# Engineering a nanobody against a ParE-like toxin

The target was a bacterial ParE-like toxin domain-containing protein.

Target sequence: MISRTTRTFWKHFDALPLVAQRQGIRAYALWRADPFHTSLHFKCVSDTHGVWSARIGLHWRALGTRDGDEVVWFWIGSHADYDRLL

Starting nanobody, numbered sequentially along the chain: QVQLVESGGGLVQAGGSLRLSCAASGSLFKFLSFGWYRQAPGKQRELVAAISSDGSTKYADSVKGRFTISRGNAKNTVYLQMNSLSVEDTAVYYCAAVKSLGSLIPEDPEDMAYWGQGTQVTVSS

The two are predicted to dock like this:
Amino acid sequence: MISRTTRTFWKHFDALPLVAQRQGIRAYALWRADPFHTSLHFKCVSDTHGVWSARIGLHWRALGTRDGDEVVWFWIGSHADYDRLL
Amino acid sequence: QVQLVESGGGLVQAGGSLRLSCAASGSLFKFLSFGWYRQAPGKQRELVAAISSDGSTKYADSVKGRFTISRGNAKNTVYLQMNSLSVEDTAVYYCAAVKSLGSLIPEDPEDMAYWGQGTQVTVSS
């Protein structure tokens, strides 16, 4: 599975606490090896828009648009923000 | 894929008002942050106003109190209400968007992924 990131993804990432940034790096390594690993909860959260979510520990989530075998990550943030905005 | 189409530009006398619209197609509207940019002849493109996906706004100092950005989620459209126009507001106005969620407001035009074709606003004295 192919991964891309946007400039805006990195702005969200840079705003995270360092511990969350490290968790994000580890989650990405896991996702590359096994995108459907049960701890990631990698799933479609908007069929109409092709938006997919991945879990990054207990407190963080990432969003990407998926087209076939490619995901373009555009957001990363707290679980609380994710729940409020989705 | 997102397509942006601006409308509402034209000729207006100083002190007048215009409302610009930016219609977004391609079904990602909920996940988009938007900016209105303008470019006058011989100048660099500059941010005028921006609105995040959750509705947070930012304005250039030169337009604060005169311009209002808003989003109509039911119509997948972003608006720029421009009041008290002056000749210095004459420019081509561009709608731009980027995928984002929450209150982050991207200000740098290099952060934007989708651009409209632009609409001319001309303010006469």
């Amino acid at each position: 599975m192919i991964s891309r990131t946007t400039r805006t993804f990195w702005k969200h990432f840079d705003a995270l606490p360092l511990v969350a940034q490290r968790q994000g790096i580890r989650a990405y390594a896991l996702w590359r090896a096994d995108p459907f690993h049960t701890s990631l909860h990698f799933k479609c959260v908007s069929d109409t828009h092709g938006v997919w979510s991945a879990r990054i520990g207990l407190h963080w989530r990432a969003l990407g648009t998926r087209d076939g075998d490619e995901v373009v990550w555009f957001w990363i943030g707290s679980h609380a923000d994710y729940d409020r905005l989705l | 894929q997102v397509q942006l189409v601006e409308s509402g530009g034209g000729l207006v006398q100083a002190g007048g008002s215009l409302r610009l619209s930016c219609a977004a197609s391609g079904s990602l509207f909920k996940f988009l942050s938007f900016g209105w940019y303008r470019q006058a002849p011989g100048k660099q493109r500059e941010l005028v106003a921006a609105i995040s996906s959750d509705g947070s706004t930012k304005y250039a100092d030169s337009v604060k109190g005169r311009f209002t950005i808003s989003r109509g989620n039911a119509k997948n459209t972003v608006y720029l209400q421009m009041n008290s126009l002056s000749v210095e507001d004459t420019a081509v106005y561009y709608c731009a968007a980027v995928k984002s969620l929450g209150s982050l407001i991207p200000e740098d035009p290099e952060d934007m992924a989708y651009w409209g074709q632009g609409t001319q606003v001309t303010v006469s004295s």

All structures and binding outcomes described here were computed, and none was measured.

## Design 1

Threonine in place of Val98, in the binder's CDR3, caused a large predicted loss. Valine had only grazed target Thr8, and the variant could not be placed reliably on the target. So marginal a contact did not explain the loss; perhaps the hydrophobic valine supported the loop's base.

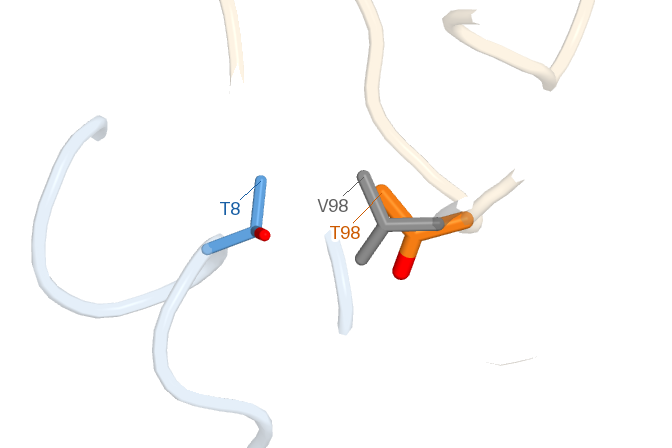
Threonine (orange) in place of Val98 (gray), with target Thr8 (blue). Only one of the repeated predictions is pictured each time, with dashes for its possible hydrogen bonds; the discussion ignores those that don't recur across predictions.

## Design 2

Valine in place of Leu28, asparagine in place of Asp54 and leucine in place of Glu110 had a strongly negative predicted effect. Leu28 had rested against target His49, Asp54 had skimmed target Arg84 and Leu85, and Glu110 had formed a salt bridge with target Arg7. No dependable binding arrangement emerged, and no single substitution could be blamed.

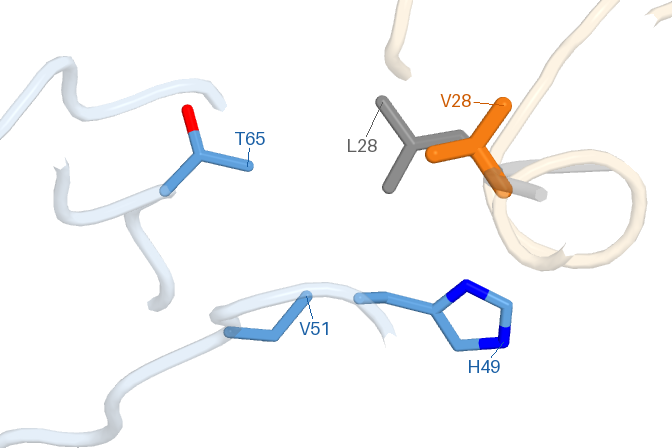
Valine in place of Leu28, overlaid on the parent's pose near target His49, Val51 and Thr65.

## Design 3

With threonine in place of Ser53, in CDR2, the modelled interface improved. Neither residue touched the target consistently, so the contacts left the gain unexplained. This design became the parent sequence.

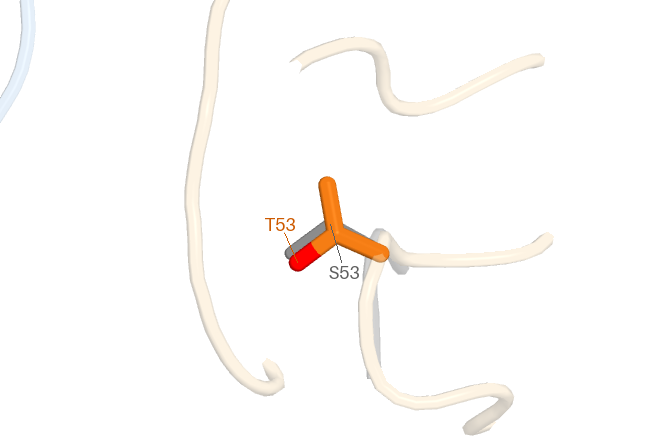
Threonine in place of Ser53, with no target residue near enough to draw.

## Design 4

Threonine in place of Ser27, in CDR1, was inferior by the score. Both residues hydrogen-bonded to target Thr48 and His49 through interactions involving backbone atoms, and threonine added packing against Thr48. These contacts offered no clear reason for the loss.

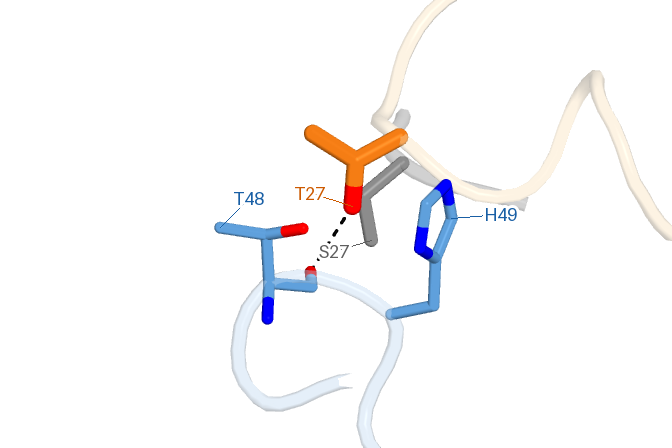
Threonine in place of Ser27, beside target Thr48 and His49.

## Design 5

Tryptophan in place of Leu28 brought a predicted loss. The larger CDR1 side chain reached beyond target His49 to Val51 and Thr65, and the loop gained hydrogen bonding to His49. However, binder Lys99 lost its hydrogen bond to Thr65, suggesting that the ring intruded on space used by CDR3.

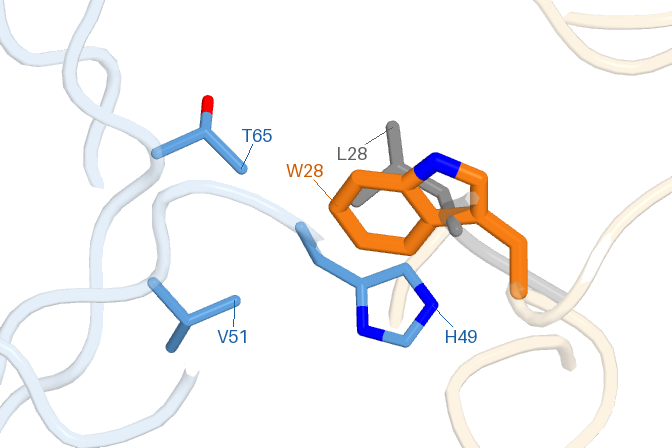
Tryptophan in place of Leu28, with target His49, Val51 and Thr65.

## Design 6

With arginine in place of Phe31, tryptophan in place of Gly102 and aspartate in place of Glu110, the modelled interface deteriorated sharply. Phe31 had nestled among target His49, Val51, Phe74 and Leu86, Gly102 had brushed target Leu85, and Glu110 had paired with target Arg7. The variant's placement was uncertain. Putting a charge on a largely hydrophobic patch was one plausible cause among several.

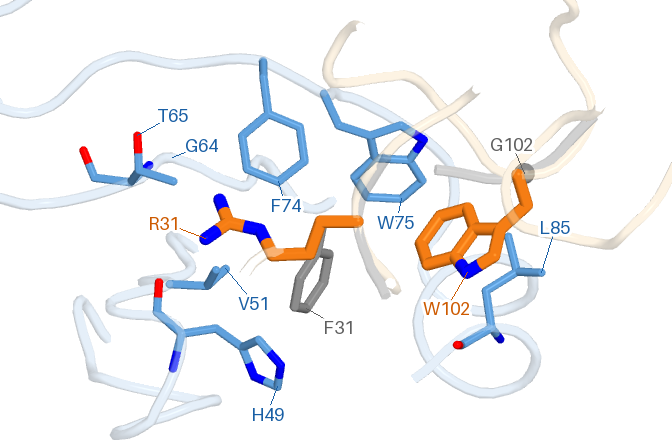
Arginine in place of Phe31 and tryptophan in place of Gly102, overlaid on the parent's pose near target Val51, Phe74 and Leu85.

## Design 7

Valine in place of Leu104, in CDR3, was far inferior by the score. Leucine had lain against target His12, whereas the variant yielded no trustworthy complex. Valine may have been too short to support that contact well.

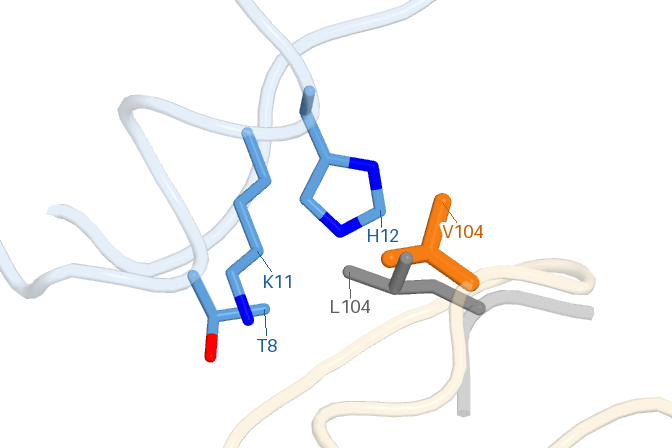
Valine in place of Leu104, near target Thr8, Lys11 and His12.

## Design 8

The predicted effect of asparagine in place of Leu28 was strongly negative. Leucine had leaned on target His49, and without it the binder had no well-defined position. A polar amide probably replaced that nonpolar surface poorly.

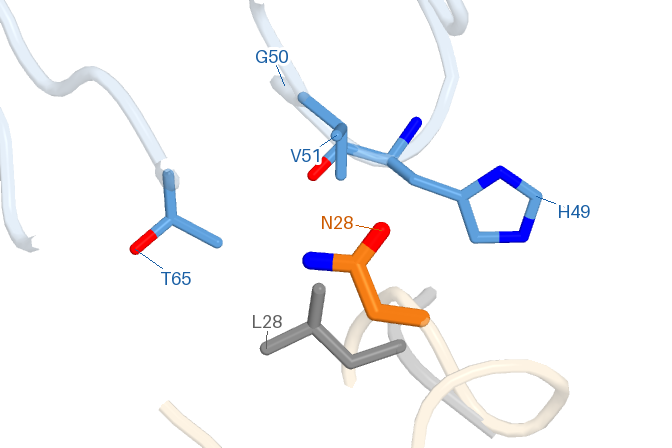
Asparagine in place of Leu28, overlaid on the parent's pose near target His49, Val51 and Thr65.

## Design 9

Leucine in place of Lys99, isoleucine in place of Pro106 and glutamate in place of Asp108 together produced a predicted gain. Position 99 gave up its hydrogen bond to target Thr65 but stayed against Phe74, while Ile106 settled on target Thr8, which proline had scarcely reached. Binder positions 108 and 110 lost their salt bridges to target Arg7, and Leu101 left target Leu86.

Hydrophobic packing may have outweighed these losses, although no substitution could be credited individually. All three CDR3 changes entered the parent sequence.

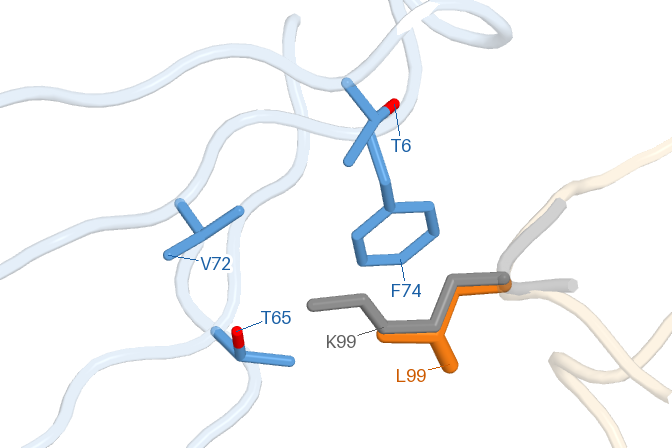
Leucine in place of Lys99, near target Thr65, Val72 and Phe74.

## Design 10

Phenylalanine in place of Ser100 led to a large predicted loss. Serine had hydrogen-bonded to target His12, and the variant could not be positioned with confidence. The ring lacked serine's hydroxyl and was probably too bulky for the site.

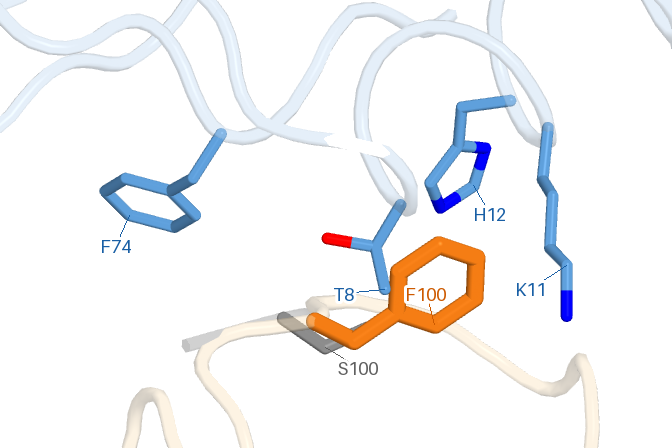
Phenylalanine in place of Ser100, near target Thr8, His12 and Phe74.

## Design 11

Isoleucine in place of Leu101 had a positive predicted effect. It kept the backbone hydrogen bond to target Trp75 and the packing against Trp75 and Leu85, and also reached Leu63. Binder Phe31 gained target Ser46 and Leu85, and Val98 met target Thr8, although Leu28 left target His49. The different branching apparently seated the binder more snugly, and Ile101 joined the parent sequence.

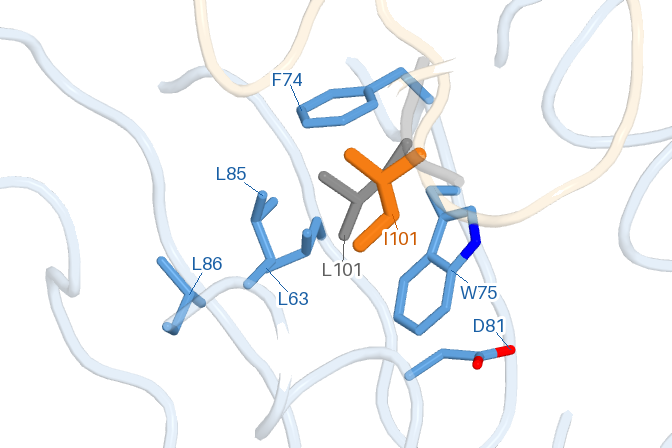
Isoleucine in place of Leu101, among target Leu63, Trp75 and Leu85.

## Design 12

With tyrosine in place of Leu99, the modelled interface deteriorated. Tyrosine touched target Thr65 as well as Phe74, but binder Phe31 lost target Leu85, and Ile101 lost its backbone hydrogen bond to target Trp75. The larger ring seemed to fit at its neighbours' expense.

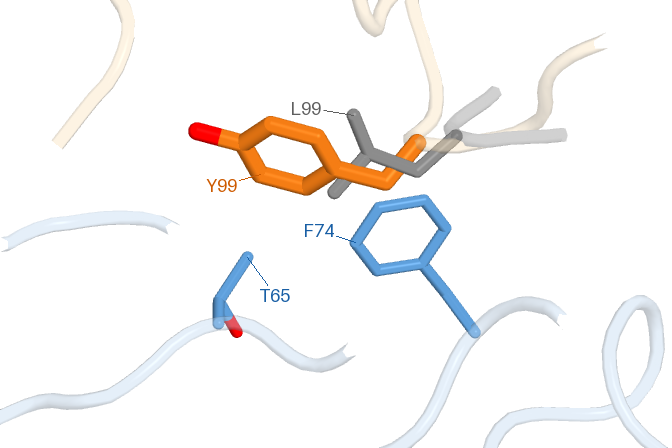
Tyrosine in place of Leu99, beside target Thr65 and Phe74.

## Design 13

The design with lysine in place of Leu99 and leucine in place of both Ile101 and Ile106 was far inferior by the score. Lys99 recovered its hydrogen bond to target Thr65, and Leu106 still touched target Thr8. However, the packing gained in design 11 vanished, including that with target Leu63, so reverting position 101 probably contributed.

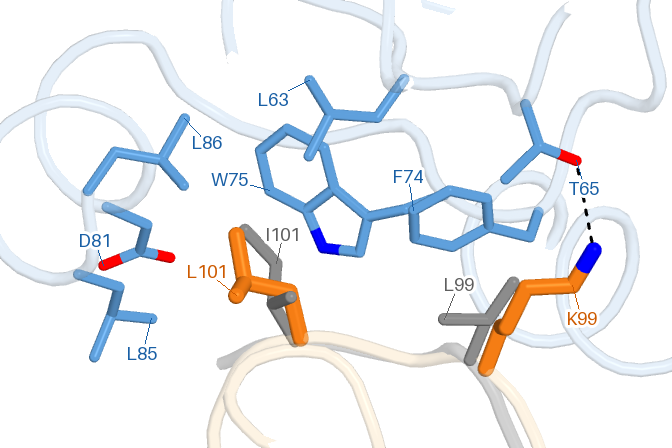
Leucine in place of Ile101 and lysine in place of Leu99, with target Leu63, Thr65, Phe74 and Trp75.

## Design 14

Tyrosine in place of Asp111 had an essentially neutral predicted effect. Salt bridges to target Arg7 and Lys11 gave way to packing against those residues and Thr8. Binder Ile106 gained target Lys11, while Val98 and Leu99 lost interactions with target Thr8. The exchanges appeared to balance, and the parent sequence kept Asp111.

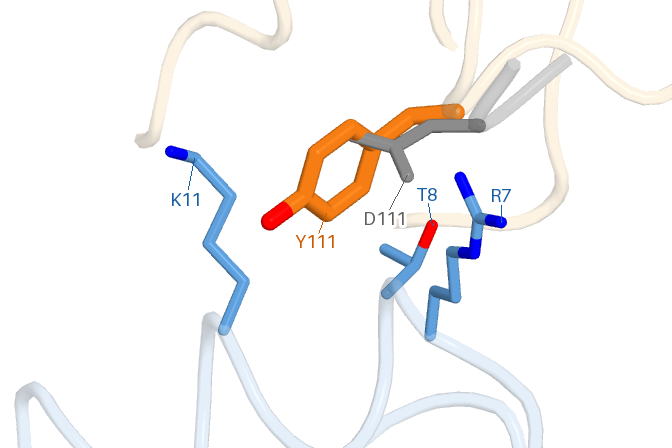
Tyrosine in place of Asp111, beside target Arg7, Thr8 and Lys11.

## Design 15

Leucine in place of Phe31, tyrosine in place of Leu99 and aspartate in place of Ile106 gave a large predicted loss. The binder adopted a different pose, with Leu31 on target Ile25, Tyr99 on target Trp10, Phe13 and Ile25, and Asp106 just reaching target Arg4. Together, the substitutions presumably spoiled the fit around target Phe74 and Thr8.

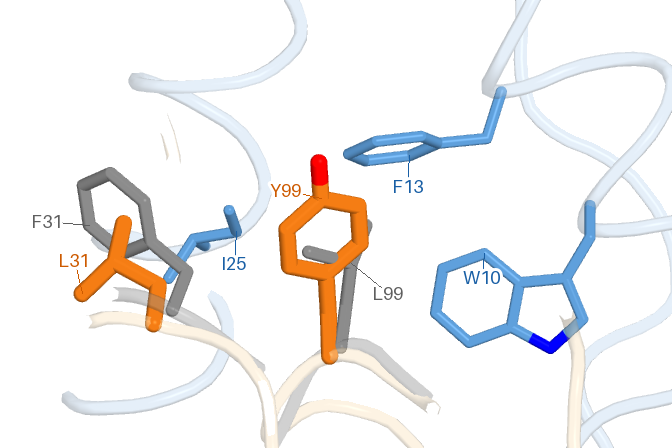
Leucine in place of Phe31 and tyrosine in place of Leu99, with the parent overlaid on the new pose near target Trp10, Phe13 and Ile25.

## Design 16

On its own, aspartate in place of Ile106 had a negative predicted effect. Isoleucine had packed against target Thr8, but aspartate hardly touched Thr8 or Lys11. Binder Leu104 also parted from target Lys11 and His12, suggesting that Ile106 helped hold CDR3 against this helix.

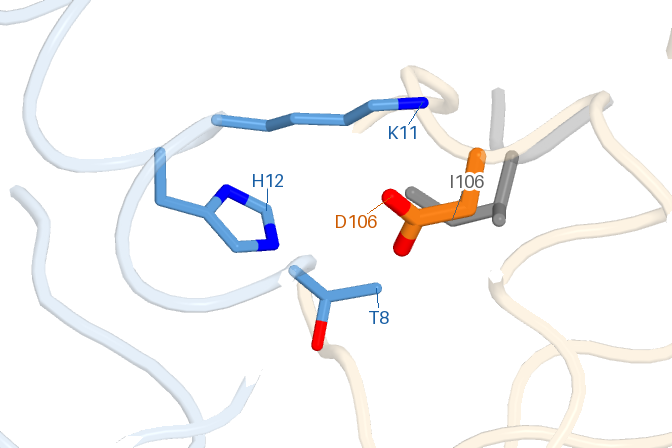
Aspartate in place of Ile106, near target Thr8, Lys11 and His12.

## Design 17

With tyrosine in place of Leu99, valine in place of Leu104 and aspartate in place of Ile106, the modelled interface deteriorated greatly. Tyr99 reached target Thr65, and Asp106 formed a salt bridge with target Lys11. Yet Val104 no longer reached that lysine, packing on target Thr8 disappeared, and Phe31 lost target Leu63 and Leu85. Each substitution had been unfavorable alone, and the new charge pair evidently did not compensate.

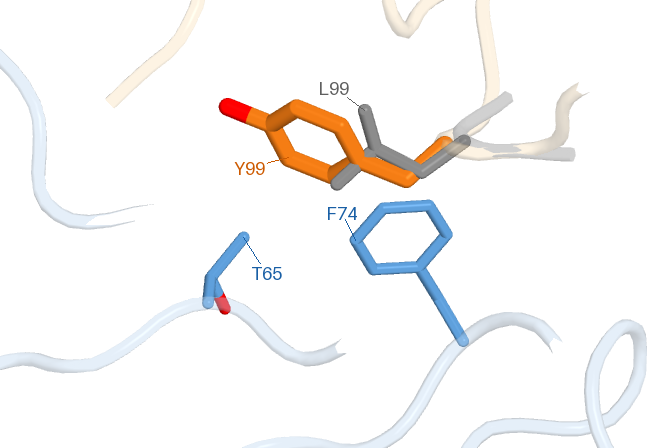
Tyrosine in place of Leu99, with target Thr65 and Phe74.

## Design 18

Leucine in place of Val98, lysine in place of Ser100 and methionine in place of Ile101 caused a large predicted loss. The original residues had engaged target Thr8, His12 and the patch around Trp75, respectively. No reliable complex was obtained, leaving the individual contributions unresolved.

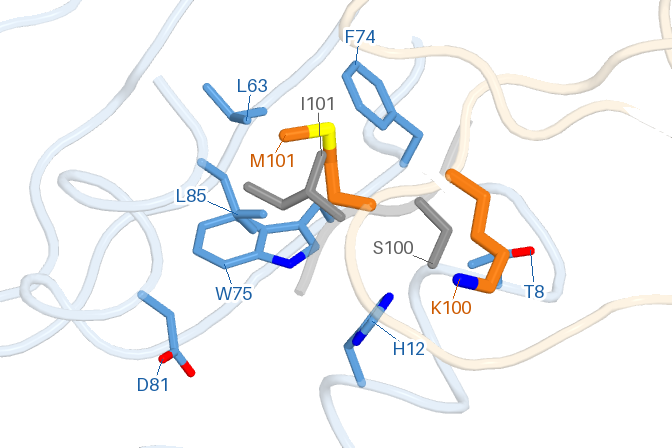
Methionine in place of Ile101 and lysine in place of Ser100, near target His12, Leu63 and Trp75.

## Design 19

Leucine in place of Phe31, tried alone, was far inferior by the score. Phenylalanine had spanned target Ser46, Val51, Leu63, Phe74, Leu85 and Leu86, whereas leucine retained only Val51. Binder Ile101 also lost target Leu63. Hydrophobicity alone was apparently insufficient without the ring's breadth.

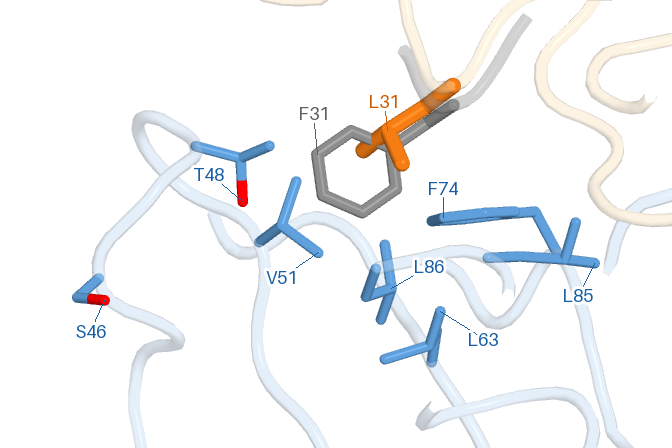
Leucine in place of Phe31, among target Val51, Leu63, Phe74, Leu85 and Leu86.

## The resulting design

Design 11 was best overall and far superior to the start by the score, although its predicted interface was only moderately confident. It carried threonine in place of Ser53, leucine in place of Lys99, isoleucine in place of both Leu101 and Pro106, and glutamate in place of Asp108.

Final sequence: QVQLVESGGGLVQAGGSLRLSCAASGSLFKFLSFGWYRQAPGKQRELVAAISTDGSTKYADSVKGRFTISRGNAKNTVYLQMNSLSVEDTAVYYCAAVLSIGSLIIEEPEDMAYWGQGTQVTVSS

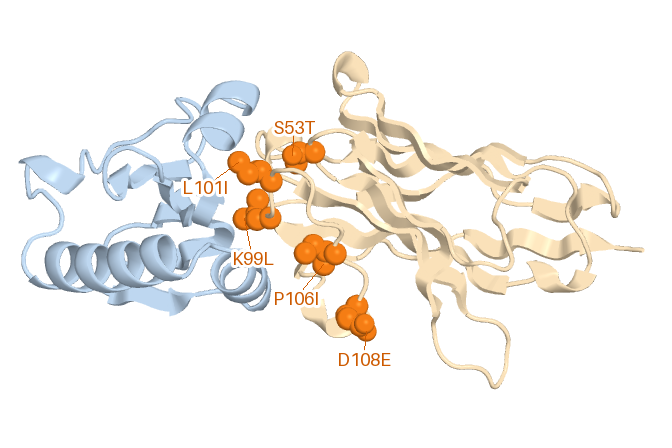
The final complex, with the target pale blue, the binder pale orange and the side chains that differ from the start as orange spheres.

The predictions favored covering the target's hydrophobic patch around Leu63, Phe74, Trp75 and Leu85 with the binder's aromatic Phe31 and aliphatic Leu99 and Ile101. Along the target helix spanning Arg7 to His12, they favored nonpolar Val98, Leu104 and Ile106, with a small hydrogen-bonding serine at position 100. Binder position 111 accepted either aspartate or tyrosine, while serine at 27 and leucine at 28 outperformed the alternatives tried.

The changes to avoid, according to the predictions, were smaller side chains at binder positions 31 and 104, bulky rings at 28, 99 and 100, and polar replacements at 28, 98 and 106.